A largely helical patch of protein, with greasy leucines and methionines lying beside serines, glutamines, a histidine and a glutamate, poses a chemical problem: a binder must cover the nonpolar side chains without stranding the polar ones. Here the patch belongs to a DprA winged helix domain-containing protein from an unclassified Thermoactinomyces, and the binder is an 84-residue minibinder.

Target, possibly one domain of the protein: MEEYAQFATAATIERDLSGLTKEKEKLQLLTEHEKIVYRKLSNEPISLQSLLDEVGQILSISQIHPALLMLEMKQLIQQLPGNRYIRI

Starting binder: HEEEEEEEEEEAEEALEALLLALMIKKFSPSERRELRRFRRKFERKFDEIVSEQDFSEDEVRELRREFRKAFRDFIMELARRNQ

Predicted structure:
Amino acid sequence: MEEYAQFATAATIERDLSGLTKEKEKLQLLTEHEKIVYRKLSNEPISLQSLLDEVGQILSISQIHPALLMLEMKQLIQQLPGNRYIRI
Amino acid sequence: HEEEEEEEEEEAEEALEALLLALMIKKFSPSERRELRRFRRKFERKFDEIVSEQDFSEDEVRELRREFRKAFRDFIMELARRNQ
Repeated sequence: MEEYAQFATAATIERDLSGLTKEKEKLQLLTEHEKIVYRKLSNEPISLQSLLDEVGQILSISQIHPALLMLEMKQLIQQLPGNRYIRI
Repeated sequence: HEEEEEEEEEEAEEALEALLLALMIKKFSPSERRELRRFRRKFERKFDEIVSEQDFSEDEVRELRREFRKAFRDFIMELARRNQ
């Protein structure tokens, strides 16, 4: 039941958004800042502070925020409570 | 004086960016432009949320806004390049 409902929901979302990107095409659209951030994210949630600690010598907080937003809007990551982020 | 010149340069850069973005957007179909406007509104809402939730100085807000605009512009330019 839950797997079937989740699968149907994901397929519906993919159809609704197919006009702009597919996942492979979304990765090709990433800027350098987005790639740097994306490479530090995984299937385990990471907080914004931990992300800043990892890439803060390369990217400022002002650069990390828009990169995270773009990745969310490209449906590559998801924001979780507590200002955490995970790949989807 | 230097502050006034900096503000005038920022305004000129913003106007040029707006013109270039409008030209690039003409390369998209009506449906793609509608999606990009929706995307832009979500982008602007998120910027406002971040600024309202944290105590950024005015200089930090200006830097954050500049980086947000750059990220959006780079995305649009890449999409337009692929539509050629």

The binder presents its second and third helices to the site. Every structure and outcome here is computed, with no assay behind it. Each mutant is built on, and compared with, the best design so far, called the current lead. Substitutions always refer to the binder.

## Mutant 1

Problem: Loop residue Gln54 grazes target His65, and Leu64 in helix 3 rests on Ser62 and His65. How does binding shift, if at all, with Gln54 to Asn and Leu64 to Val?

Solution: It is predicted to shift downward, and no reliable pose emerges. Both side chains are shorter, so either may fail to reach His65.

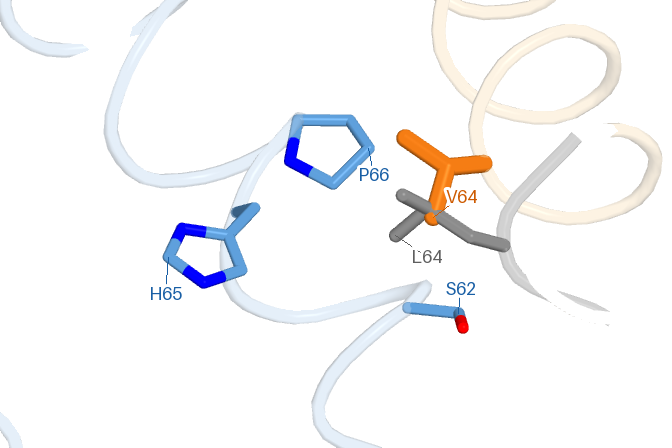
Leu64 to Val near Ser62, His65 and Pro66, with the old side chain gray, the new one orange and target residues blue. In every panel, a dashed line is a polar contact in that particular model; the text goes by what most predictions agree on, which may be fewer bonds.

## Mutant 2

Problem: Lys46 in helix 2 lies against target Leu69 and hydrogen-bonds to Gln79, while Glu67 in helix 3 touches Ser62 and Gln63. Can Lys46 to Arg with Glu67 to Asn out-bind the current lead?

Solution: No, the prediction is roughly a tie. Arg46 keeps both contacts and adds a salt bridge to target Glu72, and Asn67 hydrogen-bonds to Ser62. The pose moves and binder Glu78 leaves target Leu29, so gains and losses may cancel.

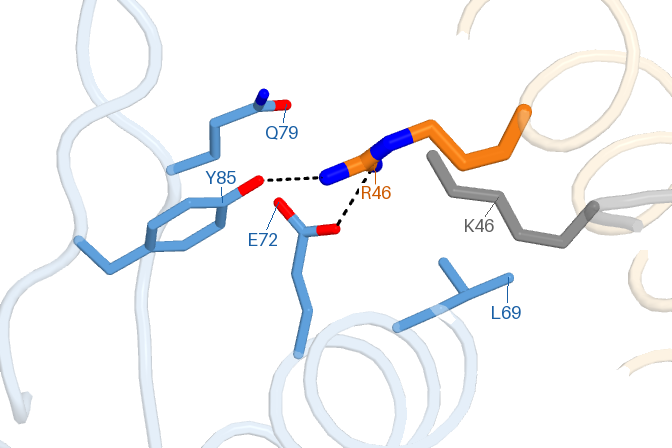
Lys46 to Arg beside target Leu69, Glu72, Gln79 and Tyr85.

## Mutant 3

Problem: Gln54 skims target His65, and Leu64 covers Ser62 and His65. Do Gln54 to Glu and Leu64 to Asn impair binding?

Solution: Yes, predicted binding is severely impaired, with no dependable pose. A polar asparagine probably replaces leucine's packing poorly, though the new charge at 54 could also matter.

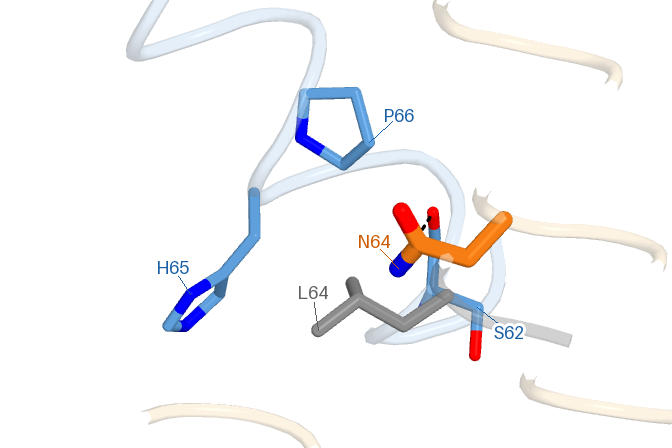
Leu64 to Asn near target Ser62, His65 and Pro66.

## Mutant 4

Problem: In helix 3, Glu67 meets target Ser62 and Gln63, and Arg82 leans on Leu29. After Glu67 to Asp and Arg82 to Lys, does the binder hold on more or less avidly?

Solution: Far less avidly, the prediction suggests, and its placement is uncertain. Both charges are preserved, which points to side-chain length or shape.

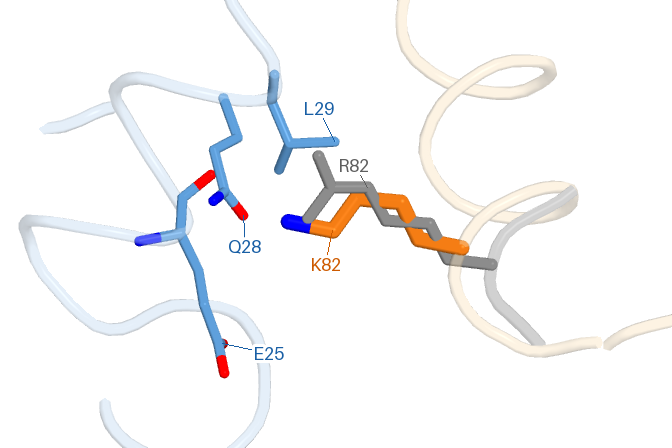
Arg82 to Lys, laid onto the earlier pose, near target Glu25, Gln28 and Leu29.

## Mutant 5

Problem: Ile50 in helix 2 sits against target His65. Which way, if any, does Ile50 to Asn move binding?

Solution: Sharply downward in the prediction, leaving no credible pose. This lone substitution implicates position 50 directly: the histidine ring seems to need a substantial nonpolar neighbour.

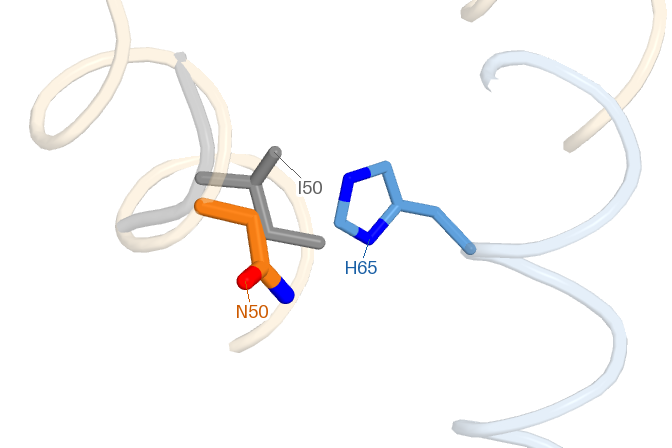
Ile50 to Asn, laid onto the earlier pose, beside target His65.

## Mutant 6

Problem: Phe75 in helix 3 contacts target Met70 and Lys74. Can Phe75 to Tyr out-bind the current lead?

Solution: Yes, it is predicted to, and it becomes the current lead. Tyr75 stays on Met70 but no longer packs against Lys74, and binder Glu63 gains a hydrogen bond to target Ser60. A hydroxyl may suit this partly polar edge, though it shows no hydrogen bond of its own to the target.

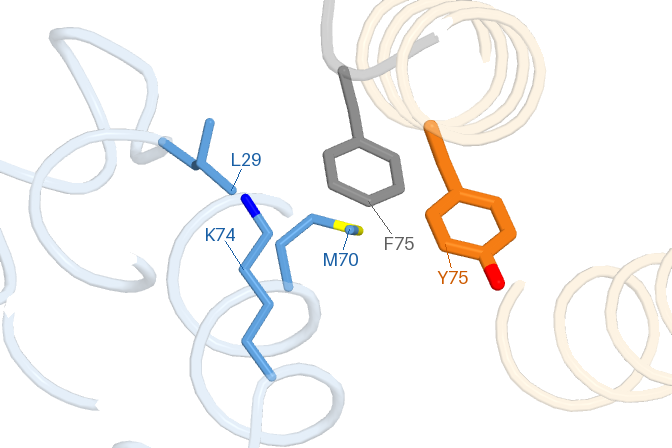
Phe75 to Tyr among target Leu29, Met70 and Lys74.

## Mutant 7

Problem: Glu63 in helix 3 hydrogen-bonds to target Ser60 and touches Ser62, while Glu67 lies along Ser62 and Gln63. Do Glu63 to Gln and Glu67 to Asp harm binding?

Solution: Yes, modelled binding suffers greatly, and the pose is unresolved. Asp67 has now featured in two large losses, hinting that it suits this polar stretch poorly, although it has company both times.

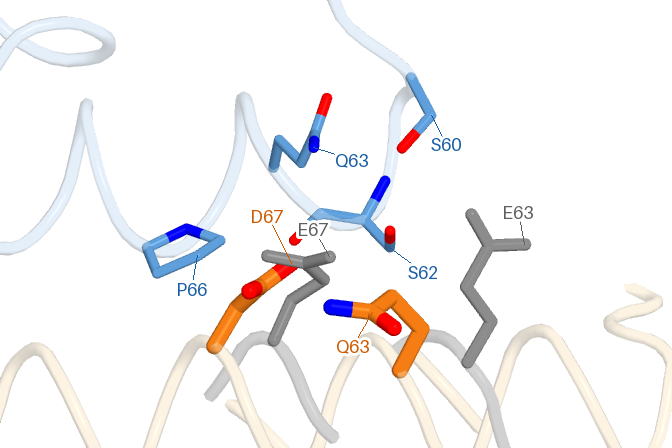
Glu63 to Gln and Glu67 to Asp near target Ser60, Ser62, Gln63 and Pro66.

## Mutant 8

Problem: Asp74 in helix 3 only brushes target Thr31. After Asp74 to His, is binding more or less avid?

Solution: Apparently neither; computed binding looks about the same, and the current lead stays. His74 settles against Thr31, but this peripheral contact seems to add little alone.

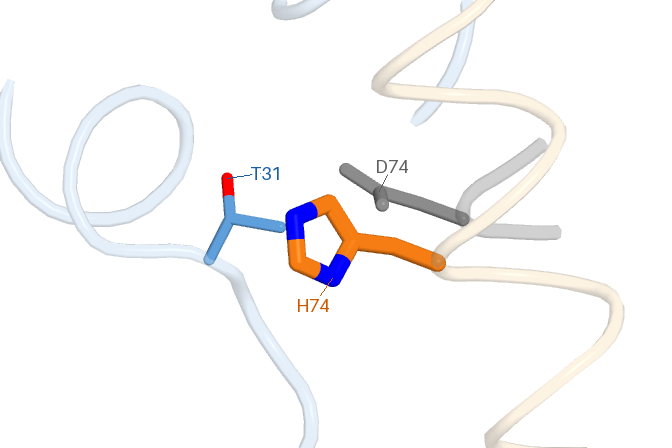
Asp74 to His beside target Thr31.

## Mutant 9

Problem: Ile50 rests on target His65, and Phe68 in helix 3 covers His65 and Pro66. How does binding respond to Ile50 to Ala with Phe68 to Leu?

Solution: It is predicted to fall steeply, without a trustworthy pose. Both substitutions remove nonpolar bulk around His65, probably leaving it poorly enclosed.

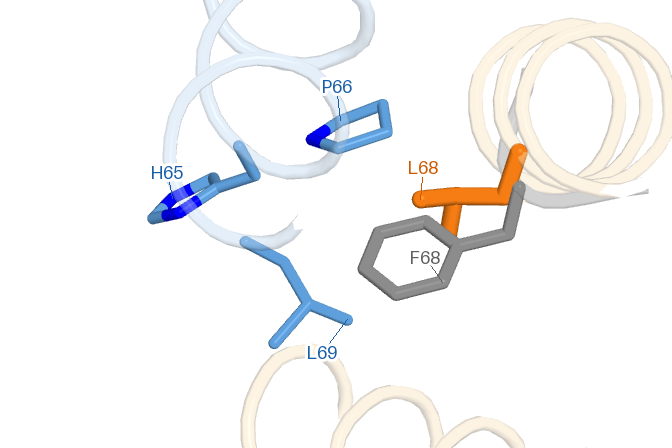
Phe68 to Leu, laid onto the earlier pose, near target His65, Pro66 and Leu69.

## Mutant 10

Problem: Lys42 in helix 2 lies on target Met73, and Leu64 on Ser62. Can Lys42 to Gln with Leu64 to Phe beat the current lead?

Solution: No, it falls short in the prediction. Gln42 still meets Met73, and Phe64 reaches His65, Pro66 and Leu69. However, the pose shifts and binder Phe68 loses His65 and Pro66, so the new ring seems to displace an existing one.

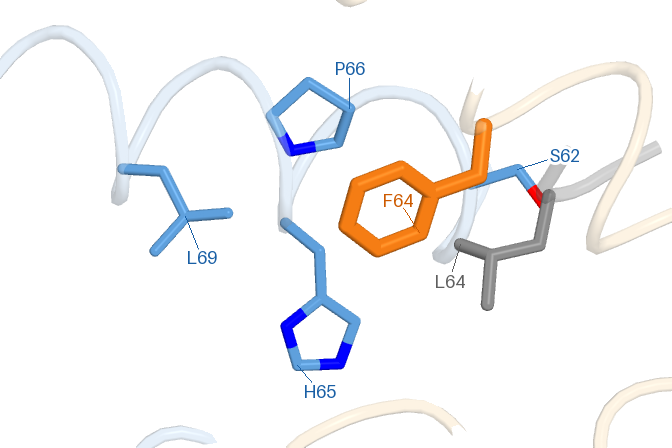
Leu64 to Phe among target Ser62, His65, Pro66 and Leu69.

## Mutant 11

Problem: Ile50 touches target His65, and Phe68 spans His65 and Pro66. Do Ile50 to Thr and Phe68 to Trp weaken binding?

Solution: Yes, predicted binding is much weaker, and no convincing pose appears. Threonine is smaller and more polar than isoleucine, while tryptophan may crowd the site; either could be responsible.

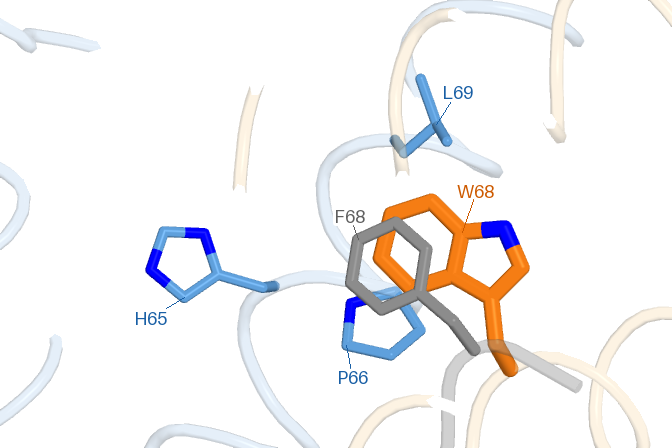
Phe68 to Trp near target His65, Pro66 and Leu69.

## Mutant 12

Problem: Lys46 contacts target Leu69 and Gln79, and Asp74 grazes Thr31. After Lys46 to Arg and Asp74 to His, is the target bound more or less avidly?

Solution: More avidly, by the prediction, and this pair is carried forward. Arg46 retains both contacts and forms a salt bridge with Glu72, while His74 rests on Thr31. Since His74 alone ties, arginine's ability to engage two polar partners likely helps, although the gain may need both substitutions.

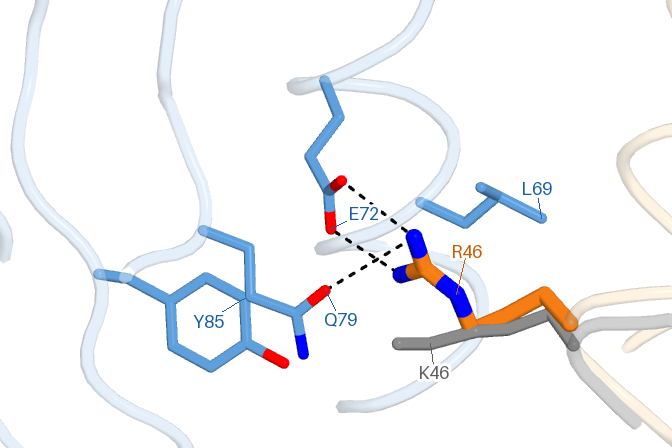
Lys46 to Arg with target Leu69, Glu72, Gln79 and Tyr85.

## Mutant 13

Problem: In helix 3, Ala71 sits against target Met70, while Phe72 has no lasting target contact. What shift in binding, if any, follows Ala71 to Gly and Phe72 to Leu?

Solution: A large downward one is predicted. Both new residues merely skim the target, and binder Tyr75 loses Met70 while Phe68 loses His65. Glycine removes a methyl group and tends to loosen helices, and Phe72 may have supported the fold.

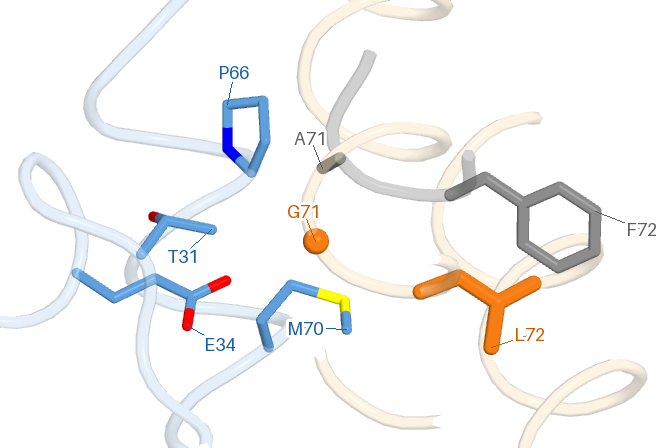
Ala71 to Gly and Phe72 to Leu near target Thr31, Glu34, Pro66 and Met70.

## Mutant 14

Problem: Phe39 in helix 2 lies on target Met73, and Arg46 engages Leu69, Glu72 and Gln79. Can Phe39 to Leu with Arg46 to Met outdo the current lead?

Solution: No, it is predicted to fall far short, with no secure pose. Methionine cannot reproduce arginine's salt bridge or hydrogen bonding, a plausible cause, though Leu39 is not tested separately.

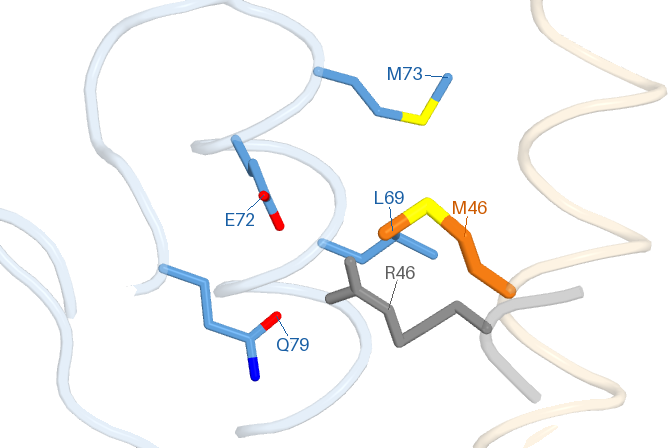
Arg46 to Met near target Leu69, Glu72, Met73 and Gln79.

## Mutant 15

Problem: Leu23 in helix 1 makes no regular target contact, and Phe39 touches target Met73. Do Leu23 to Gly and Phe39 to Val impair binding?

Solution: No, they improve predicted binding, and both join the current lead. Val39 keeps the Met73 contact, so a ring appears unnecessary there, and Gly23 stays clear of the target. These contacts explain neither the gain nor which substitution supplies it.

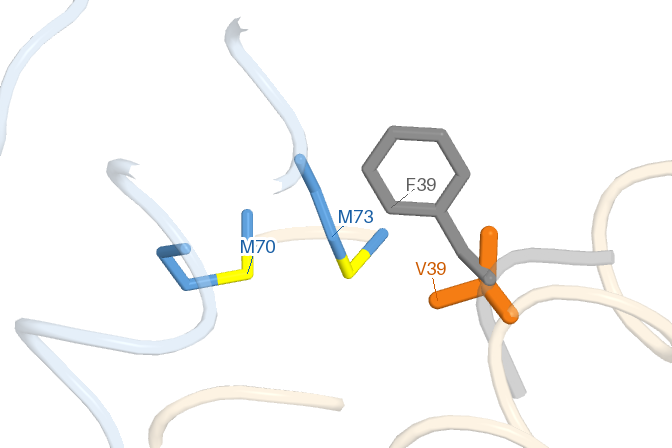
Phe39 to Val beside target Met70 and Met73.

## Mutant 16

Problem: Ile50 leans on target His65, and Ala71 now lightly touches Pro66 and Met70. After Ile50 to Val and Ala71 to Gly, is binding more or less avid?

Solution: Much less avid, as modelled. The pose moves, Val50 meets Leu69 instead, Gly71 makes only glancing contacts, and binder Gln54 and Leu64 lose their hold on His65. Trimming two side chains apparently unseats the arrangement around the histidine.

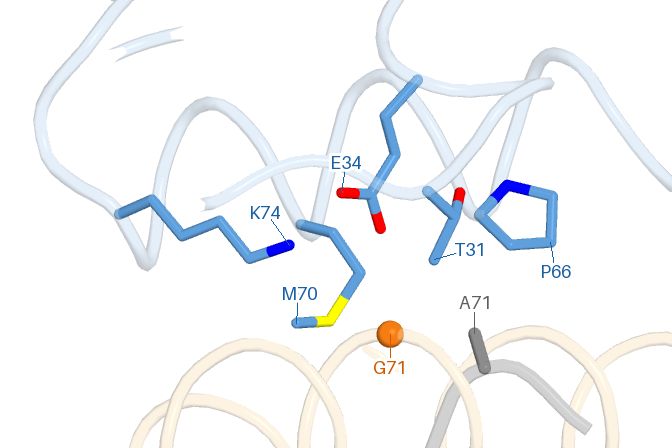
Ala71 to Gly near target Thr31, Glu34, Pro66, Met70 and Lys74.

## Mutant 17

Problem: Glu67 contacts target Ser62 and Gln63, and Ala71 brushes Pro66 and Met70. Where does binding go with Glu67 to Asn and Ala71 to Gly?

Solution: Far downward, the prediction says. Asn67 hydrogen-bonds to Ser62 and Gly71 skims Met70, but the bonds from binder Gln54 to His65 and Glu63 to Ser60 disappear. Asn67 is tolerated alongside Arg46 in mutant 2, so suspicion leans toward glycine.

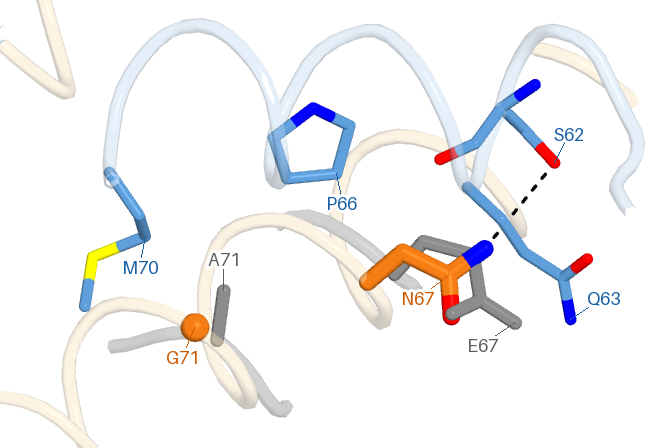
Glu67 to Asn and Ala71 to Gly near target Ser62, Gln63, Pro66 and Met70.

## Mutant 18

Problem: Loop residue Phe28 has no persistent target contact, and Ala71 grazes target Pro66 and Met70. Can Phe28 to Leu with Ala71 to Gly out-bind the current lead?

Solution: No, its computed binding is weaker. Leu28 stays off the target, and Gly71 only brushes Met70. Every mutant carrying Gly71 loses ground, suggesting that alanine helps by steadying the helix or filling a small gap.

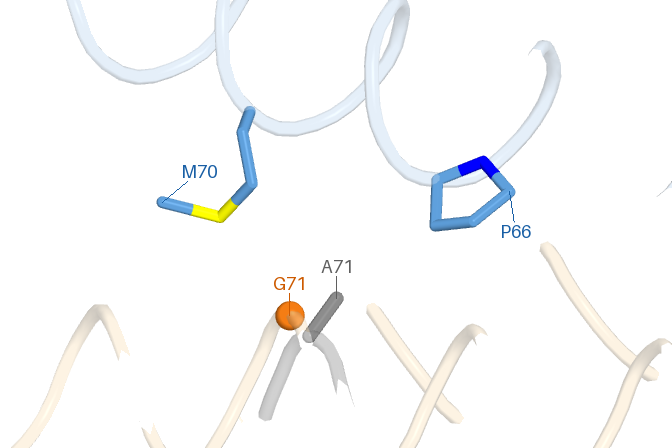
Ala71 to Gly beside target Pro66 and Met70.

## Mutant 19

Problem: Arg37 in helix 2 does not consistently touch the target. Does Arg37 to Ala impair binding?

Solution: No, predicted binding is left about intact, and the current lead stands. Ala37 also lacks steady contact, which probably explains the tolerance, although the pose shifts and binder Gln54 loses its hydrogen bond to target His65.

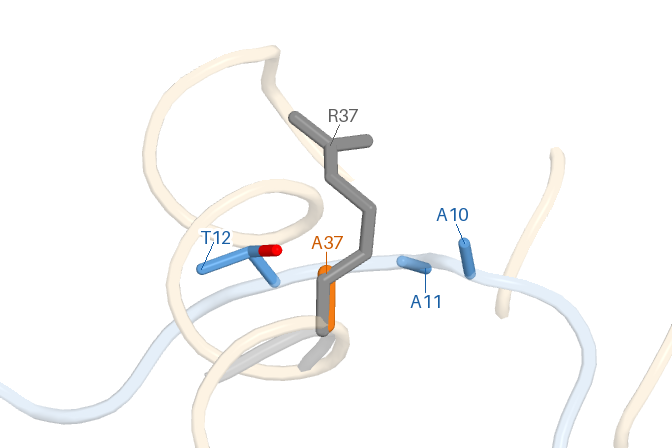
Arg37 to Ala, with the old binder laid onto the new pose, near target Ala10, Ala11 and Thr12.

## What this target wants

The best design is mutant 15, which carries Leu23 to Gly, Phe39 to Val, Lys46 to Arg, Asp74 to His and Phe75 to Tyr. It is predicted to bind far better than the starting binder, with a confidently modelled interface.

Final binder: HEEEEEEEEEEAEEALEALLLAGMIKKFSPSERRELRRVRRKFERRFDEIVSEQDFSEDEVRELRREFRKAFRHYIMELARRNQ

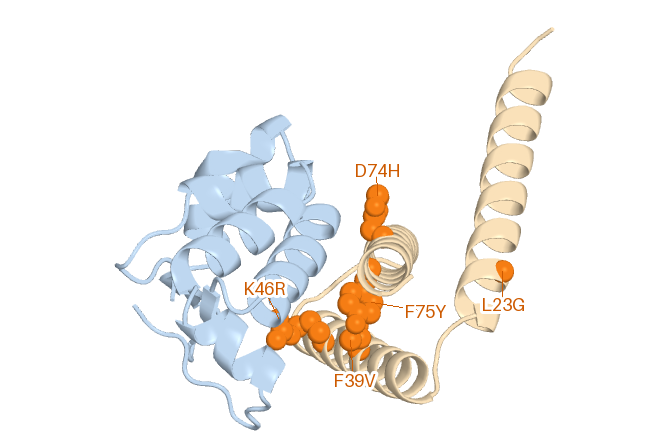
The final complex, with the target pale blue, the binder pale orange and side chains that differ from the start as orange spheres.

The predictions favor nonpolar cover for target His65 and Pro66, supplied by binder Ile50, Leu64 and Phe68. Ile50 has the most direct support, since the others change only in pairs. Target Leu69, Met70 and Met73 take further packing from binder Val39, Lys42, Phe43 and Tyr75, with tyrosine preferred to phenylalanine at 75.

Around this core, the predictions favor long polar side chains. Binder Arg46 lies over target Leu69 and reaches both Glu72 and Gln79, Gln54 hydrogen-bonds to His65, and Glu63 and Glu67 line the stretch from Ser60 to Gln63.

They disfavor smaller or polar residues at binder position 50 and, on the evidence of paired substitutions, resizing Leu64 or Phe68, aspartate at 67, methionine at 46 and glycine at 71. An added contact appears worth having only when the packing around target His65 survives it.